# Nanobody mutations against a secreted protein from Pseudomonadota

The target is a secreted protein from Pseudomonadota, possibly one domain of it: MIRLAHILVMAVVTSATSSIAERSQSPARLNTPDVCPDQPPEPEWMREMGPRDAHKRLLIQQIYRAESMQRIVEAQSCECATRYPPWDAAEAEYRDRYATGEYWDIVEATSESRRLANELRKIAKPICEAAGNW

The starting nanobody, numbered sequentially along its chain: QVQLQESGGGLVQAGGSLRLSCAKSGRSFVYLLVGWFRQAPGKEREFVAAINVVDGSTNYADSVKGRFTILRDKGMNTAYLQMNSLEPEDTAVYYCAAARPNSVAIEEFLFWGQGTQVTVSS

Folding the sequences together gives this model.
């Protein structure tokens, strides 16, 4: 009889039918290695950016996040390759639209990219939760 | 390279209907609005309709309200413009366009298709 397991599950895990495995994760972030082990790493040149360029790195990260959310919505699915695309498109958008911008322009673009990602997340999150990849 | 591609244009008699499609392809890009503009000979490009791809809210130019309907599929891949009760004044090149912010101002539309001709004969 698994009544002790049910009590243990109630004391440790509060969700219905969840396994003992990690059911209490925070809302999904782009970096969830246990679920999607083959995520493309952030490009090395971005990881090597110094503190003076941190605002540029943050912008590219938000562009990437927005593209991830949009790909999930477009595909109506949340496979690892959909959620974690190559960085090429985010790098290209940064280079083409923002690389020569002033500091304030980059800060504004970061805020805009974050807002876009958050709007798209409203649709993408349920899709990924249904797939067990959030 | 980002691409928007229109289809469904053509010649139709007044009172008729056409359905335009706009498909996105090429490099991924992020947008909240997809919409339609048109340009008649000798006139400036003007707004026709737009839809927010997240919440489905729509905006229409006054000249087309009640006759045109903008629609999209769930995946944001295709937008449609259903044009009913067409009039000769609707004759124009119709352009699909996409904007990042939720604004129908023409300068916010960064991505454009090549255009498709719609001709409404008397």
């Amino acid at each position: 009889m698994i009544r002790l397991a049910h009590i243990l599950v109630m004391a440790v895990v509060t969700s219905a039918t969840s396994s003992i495995a990690e059911r209490s994760q925070s809302p999904a972030r782009l970096n969830t290695p246990d679920v999607c082990p083959d995520q493309p790493p952030e490009p090395e040149w971005m990881r090597e950016m110094g503190p003076r360029d941190a605002h540029k790195r943050l912008l590219i990260q938000q562009i990437y996040r927005a593209e991830s959310m949009q790909r999930i919505v477009e595909a109506q699915s949340c496979e690892c390759a959909t959620r974690y695309p190559p960085w090429d498109a985010a790098e290209a958008e940064y280079r083409d639209r923002y690389a020569t911008g002033e500091y304030w322009d980059i800060v504004e673009a970061t805020s805009e990219s974050r807002r876009l990602a958050n709007e798209l997340r409203k649709i993408a999150k349920p899709i990924c939760e249904a797939a067990g990849n959030w | 390279q980002v691409q928007l591609q229109e289809s469904g244009g053509g010649l139709v008699q007044a009172g008729g209907s056409l359905r335009l499609s706009c498909a996105k392809s090429g490099r991924s890009f992020v947008y909240l609005l997809v919409g339609w503009f048109r340009q008649a000979p000798g006139k400036e490009r003007e707004f026709v309709a737009a839809i927010n791809v997240v919440d489905g809210s729509t905006n229409y130019a006054d000249s087309v309200k009640g006759r045109f309907t903008i629609l999209r599929d769930k995946g944001m891949n295709t937008a449609y413009l259903q044009m009913n009760s067409l009039e000769p004044e609707d004759t124009a090149v119709y352009y699909c366009a996409a904007a990042r912010p939720n604004s129908v101002a023409i300068e916010e539309f960064l991505f454009w298709g090549q255009g498709t001709q719609v001709t409404v004969s008397s």

All structures and binding outcomes here are computed predictions, not measurements.

## CDR1 and CDR2

Problem: What does S28F, in the nanobody's CDR1, do to the starting design?

Solution: The mutant is a better predicted binder and becomes the incumbent. Ser28 only grazes the target's Glu67, Arg71 and Ala89, whereas Phe28 packs against Glu67, Gln70, Arg71 and Glu74 along one helix. These polar side chains have hydrocarbon stems on which a ring can rest. That added surface probably outweighs the packing lost elsewhere, between nanobody Met76 and target Leu120 and between nanobody Arg100 and target Arg97.

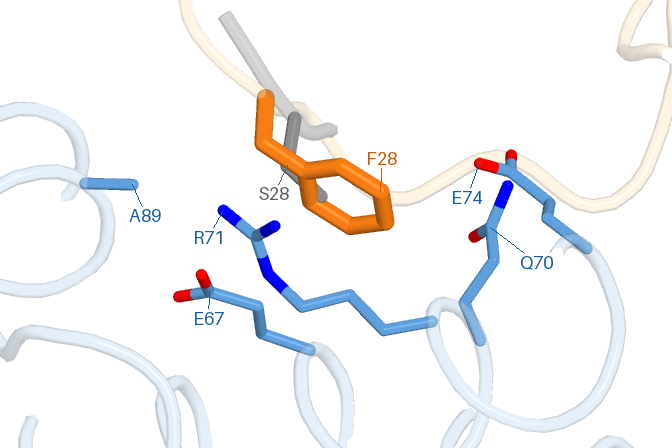
S28F, with the old side chain in gray, the new one in orange, and target Glu67, Gln70, Arg71, Glu74 and Ala89 in blue. Throughout, dashed lines are the polar contacts of just the one model drawn; the text counts only contacts that most of the models share.

Problem: How does F29L, at the next CDR1 position, compare with the incumbent?

Solution: It is predicted to bind worse and is dropped. Phe29 has little contact with the target's Gln70, while Leu29 forms a backbone hydrogen bond to it. However, nanobody Leu32 loses its packing on target Leu120. The direct contacts do not explain the decline; the ring may help shape the loop.

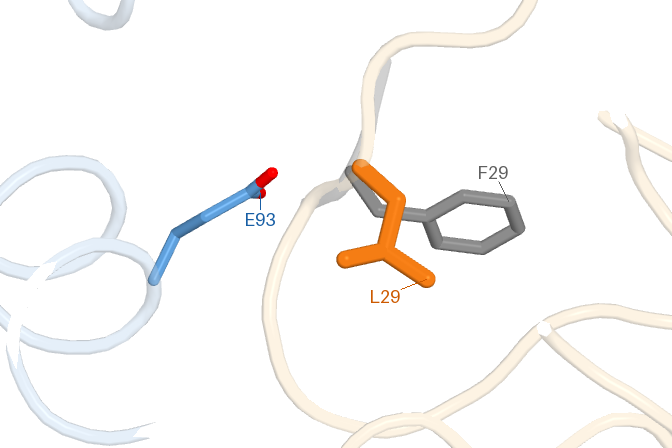
F29L, shown with target Glu93.

Problem: What follows from Y31D, which puts an acid in place of a CDR1 ring?

Solution: This mutant is a far poorer predicted binder and is rejected. Tyr31 packs on the target's Gln70 and hydrogen-bonds to it through the backbone. Asp31 keeps that bond and adds another, but the packing disappears, and nanobody Leu32 comes away from target Glu119 and Leu120. An extra hydrogen bond seems a poor substitute for the ring's fit.

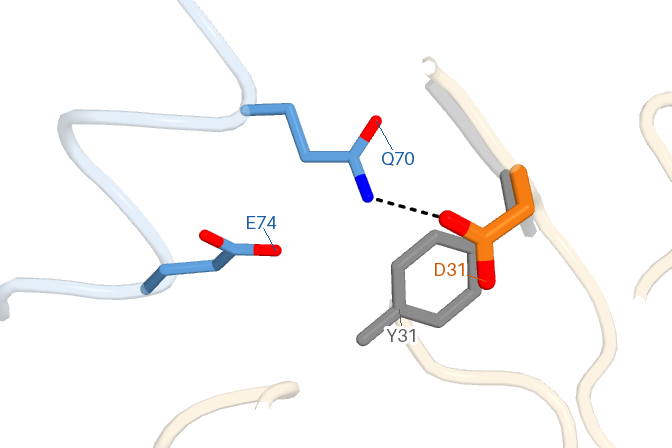
Y31D beside the target's Gln70 and Glu74.

Problem: How does a larger ring fare there, in Y31W?

Solution: The mutation is predicted to be damaging, so Tyr31 stays. Trp31 retains the backbone bond to target Gln70 but does not pack on it, and nanobody Leu32 again loses target Glu119 and Leu120. Both replacements give up the same packing, which suggests that tyrosine's particular shape matters more than simply being aromatic.

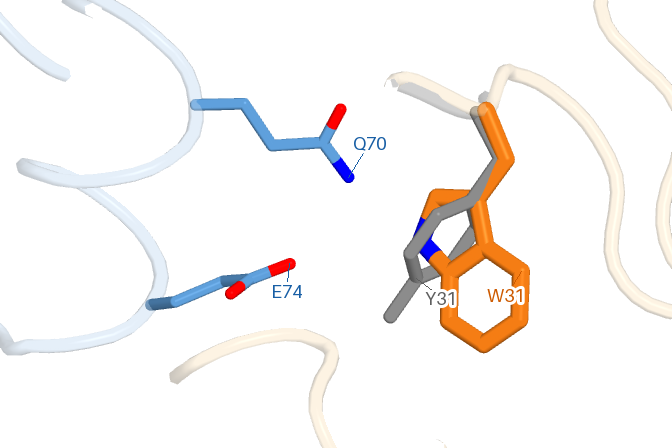
Y31W, with target Gln70 and Glu74 drawn.

Problem: What is the effect of V54I in CDR2?

Solution: The mutant is predicted to bind worse and is set aside. Val54 packs on the target's Glu119, Leu120 and Ile123, while Ile54 keeps only the last two. This largely hydrophobic patch should suit either residue chemically, so the extra carbon probably disturbs a close fit.

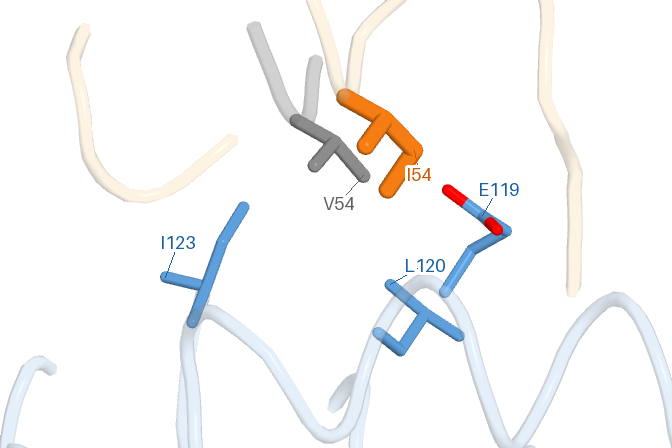
V54I against target Glu119, Leu120 and Ile123.

## CDR3 and positions 27 and 28 of CDR1

Problem: What happens with L110M in CDR3?

Solution: It is predicted to be tolerated, with no clear gain, and the incumbent stands. Leu110 and Met110 both just brush the target's Arg97. With so little contact, swapping one hydrophobic chain for another presumably changes little.

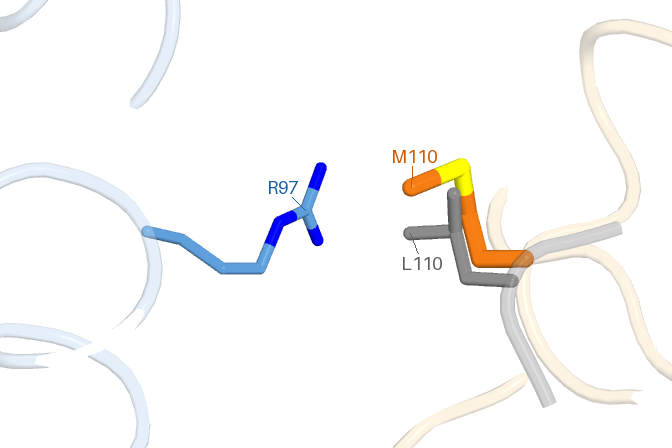
L110M near the target's Arg97.

Problem: How does F28D, an acid at position 28, compare with the incumbent's ring?

Solution: Predicted binding is about the same, and Phe28 is kept. Asp28 gives up the ring's packing on target Glu67, Gln70 and Glu74, but still packs on Arg71 and forms a salt bridge with it. That pairing appears to make up for both the lost surface and the like charge of nearby target Glu74.

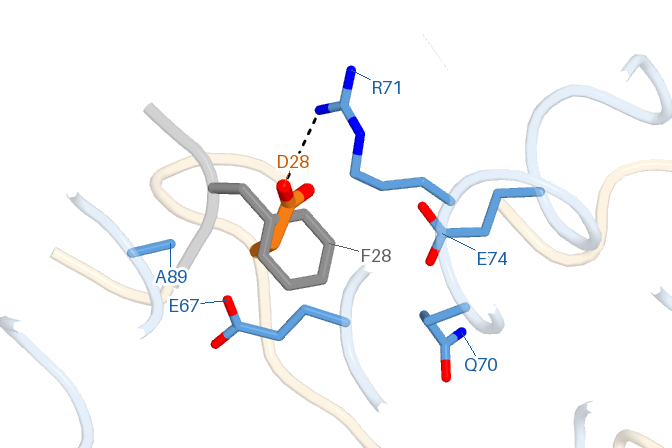
F28D among target Glu67, Gln70, Arg71, Glu74 and Ala89.

Problem: What comes of P101N in CDR3?

Solution: The mutation is predicted to be advantageous, making S28F/P101N the incumbent. Pro101 makes only glancing contact with the target's Leu116, and Asn101 is similarly tentative with Glu112. Nanobody Val30 gains packing on target Gln70, while nanobody Leu32 loses target Glu119 and Leu120, so losing those two contacts is not always costly. These shifts do not clearly explain the gain, though a polar amide plausibly suits the neighboring acid.

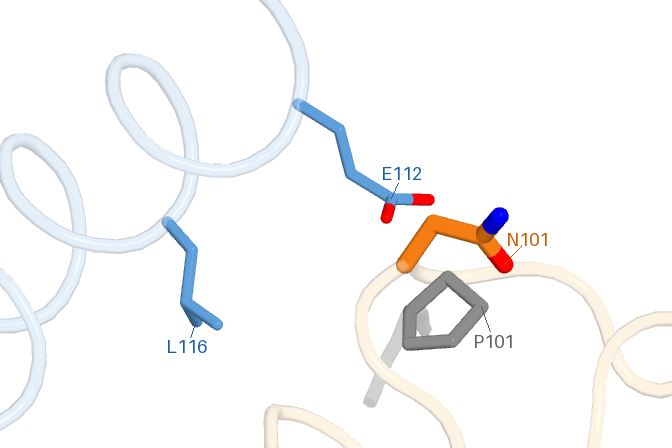
P101N, shown with the target's Glu112 and Leu116.

Problem: What does R27V do in CDR1?

Solution: It gives a poorer predicted binder and is not kept. Arg27 packs on the target's Ala89 and Ala92 and forms salt bridges with Glu93 and Asp96, although target Arg95 is close. Val27 retains only the Ala89 contact. Elsewhere, nanobody Leu110 gains a backbone hydrogen bond to target Arg97, and nanobody Leu32 loses target Leu116. The missing salt bridges are the likeliest cost.

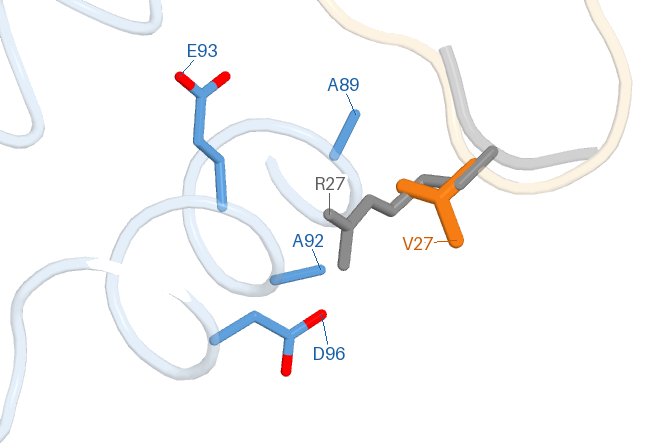
R27V with target Ala89, Ala92, Glu93 and Asp96.

Problem: How does the branched isomer at CDR3 position 110, L110I, perform?

Solution: The prediction is essentially unchanged, so Leu110 remains. In this incumbent the leucine packs on the target's Arg97. Ile110 does too and adds a backbone hydrogen bond to it, without evident benefit. The position seems to accept various hydrophobic side chains of about this size.

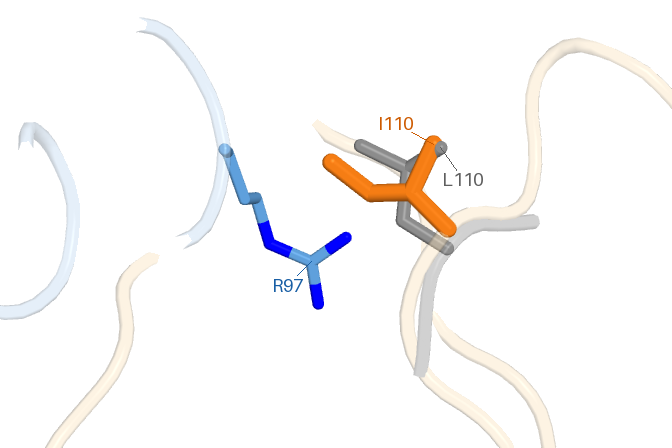
L110I next to target Arg97.

Problem: What about a positive charge at position 28, with F28K?

Solution: The mutant is predicted to bind much worse and is discarded. The ring's packing on target Glu67, Gln70, Arg71 and Glu74 is gone, and Lys28 merely skims Glu74. New packing between nanobody Met76 and target Val73 does not rescue it. Despite the two glutamates, lysine finds no salt bridge, and target Arg71 may repel it. This position appears to need either broad packing or a charge that complements Arg71.

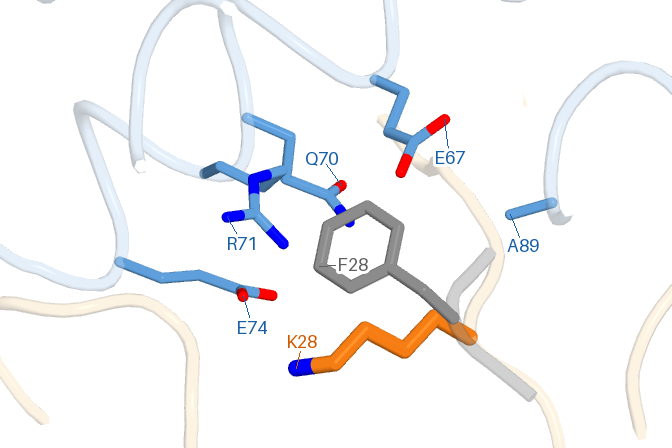
F28K, drawn with the target's Glu67, Gln70, Arg71, Glu74 and Ala89.

Problem: How does a neutral polar residue do at position 27, in R27N?

Solution: The change is predicted to be damaging, and Arg27 stays. Asn27 holds no lasting contact with the target, forfeiting the packing on Ala89 and Ala92 and the salt bridges to Glu93 and Asp96. Nanobody Met76 gains packing on target Gln70, Val73 and Leu120, apparently too little to compensate. Polarity alone seems unable to replace arginine's reach and charge.

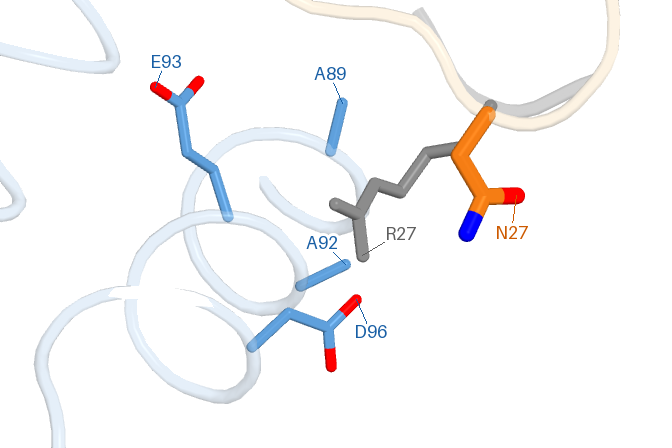
R27N beside target Ala89, Ala92, Glu93 and Asp96.

## The target's surface around Glu93, Arg97 and Glu112

Problem: What does adding a hydroxyl in CDR3, through F111Y, do?

Solution: The mutant is predicted to bind better, and S28F/P101N/F111Y takes over as the incumbent. Phe111 packs on the target's Arg97. Tyr111 keeps this, packs on Glu93 as well, and hydrogen-bonds to it, as a hydroxyl readily does with a carboxylate. Nanobody Arg100 trades its salt bridge with target Glu93 for a hydrogen bond to target Ser113. Nanobody Asn101 now hydrogen-bonds to target Glu112, and nanobody Met76 packs on target Val73. The gain may come from both the new tyrosine bond and this rearrangement.

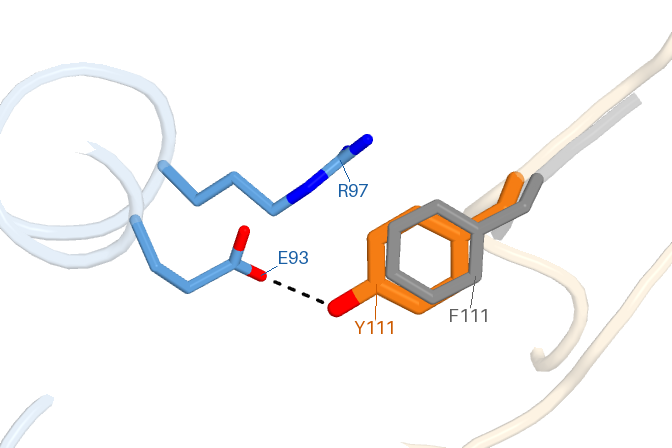
F111Y with the target's Glu93 and Arg97.

Problem: What results from exchanging one basic residue for another in CDR3, R100K?

Solution: The exchange is predicted to be tolerated, without improving on the incumbent, which keeps Arg100. The arginine hydrogen-bonds to target Tyr98 and Ser113, packs on Glu112 and Leu116, and forms a salt bridge with Glu112. Lys100 preserves the packing and the Tyr98 bond, loses the Ser113 bond, and pairs with Glu93 instead of Glu112. With two acids within reach, either long, positive side chain seems to serve.

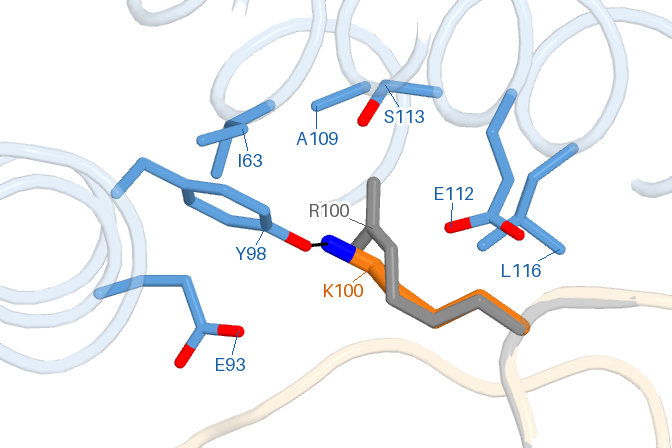
R100K amid target Ile63, Glu93, Tyr98, Ala109, Glu112, Ser113 and Leu116.

Problem: How does Y111W, a bulkier ring in CDR3, compare?

Solution: It is a poorer predicted binder, so Tyr111 is retained. Trp111 still packs on the target's Arg97 but neither packs on Glu93 nor hydrogen-bonds to it. Phenylalanine lacks the same contacts, supporting the inference that tyrosine's advantage lies in engaging Glu93.

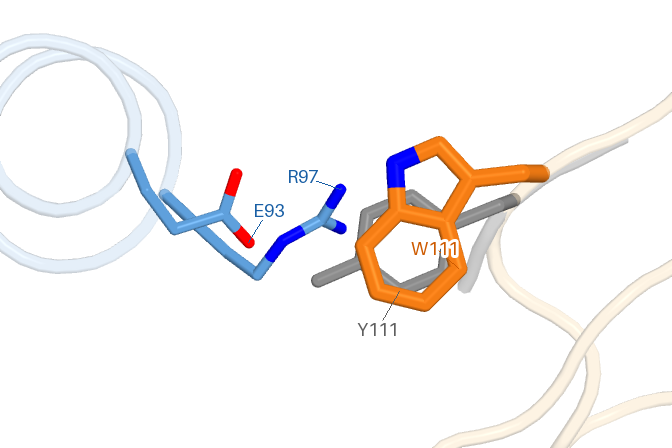
Y111W, shown against target Glu93 and Arg97.

Problem: What happens when R27F puts a ring at position 27 of CDR1?

Solution: The mutation is predicted to be severely damaging and is rejected. Phe27 packs on the target's Ala89 and Ala92 just as arginine does, but cannot form the salt bridges to Glu93 and Asp96. All three replacements here lose those bridges and fare worse, which points to the charge. The contacts do not show why phenylalanine costs the most.

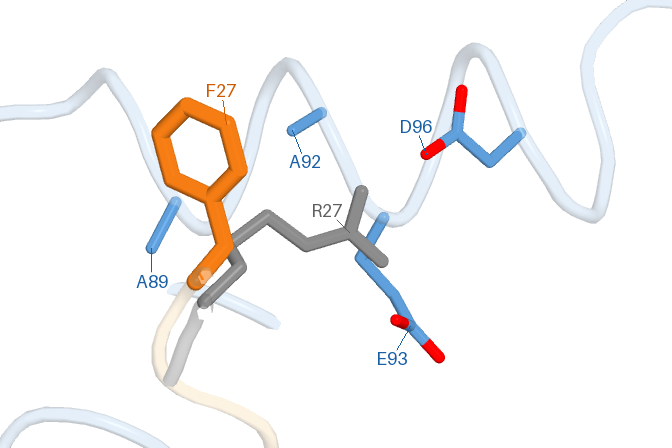
R27F near the target's Ala89, Ala92, Glu93 and Asp96.

Problem: What is the outcome of N101L, a hydrophobic residue in place of the CDR3 amide?

Solution: The mutant is predicted to bind worse, and Asn101 stays. Leu101 packs on the target's Glu112 but cannot supply the asparagine's side-chain hydrogen bond. Nanobody Arg100 also loses its bond to target Tyr98 and its packing on Glu112, and nanobody Met76 leaves target Val73. Leucine and proline both lack a side-chain donor, which probably makes them less suited to this acid.

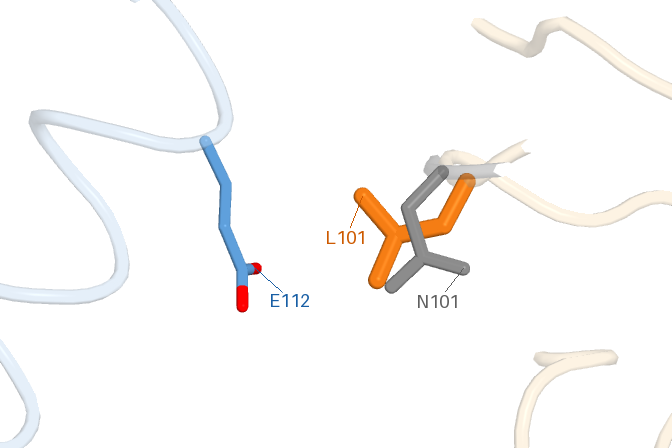
N101L alongside target Glu112.

## The interface as a whole

The best design overall is S28F/P101N/F111Y, a much better predicted binder than the starting nanobody, with a confidently modelled interface.

Its sequence: QVQLQESGGGLVQAGGSLRLSCAKSGRFFVYLLVGWFRQAPGKEREFVAAINVVDGSTNYADSVKGRFTILRDKGMNTAYLQMNSLEPEDTAVYYCAAARNNSVAIEEFLYWGQGTQVTVSS

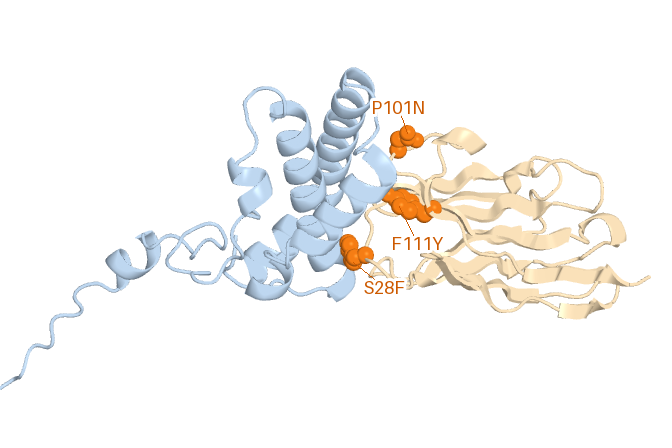
The final complex, with the target in pale blue, the nanobody in pale orange, and the side chains that differ from the start as orange spheres.

Problem: What does this target want from a binder?

Solution: In CDR1, the predictions favor arginine at position 27, reaching across the target's Ala89 and Ala92 to Glu93 and Asp96. Position 28 suits a phenylalanine lying along the target helix from Glu67 to Glu74, though an aspartate paired with Arg71 does about as well. Phe29 is preferred over leucine, and Tyr31 fits against target Gln70. In CDR2, compact Val54 suits the patch formed by target Glu119, Leu120 and Ile123.

In CDR3, they favor a long, positive side chain at position 100, an asparagine at 101 that can bond to target Glu112, and a tyrosine at 111 that engages target Glu93 and Arg97. Position 110 accepts leucine, isoleucine or methionine. Nanobody Lys24, paired with target Glu74, and nanobody Val30 and Leu32, packed on target Leu116, also contribute contacts, but their alternatives are untested.

The predictions argue against removing the charge at nanobody position 27, placing lysine at 28 or aspartate at 31, enlarging the side chains at 31, 54 or 111, and making 101 hydrophobic.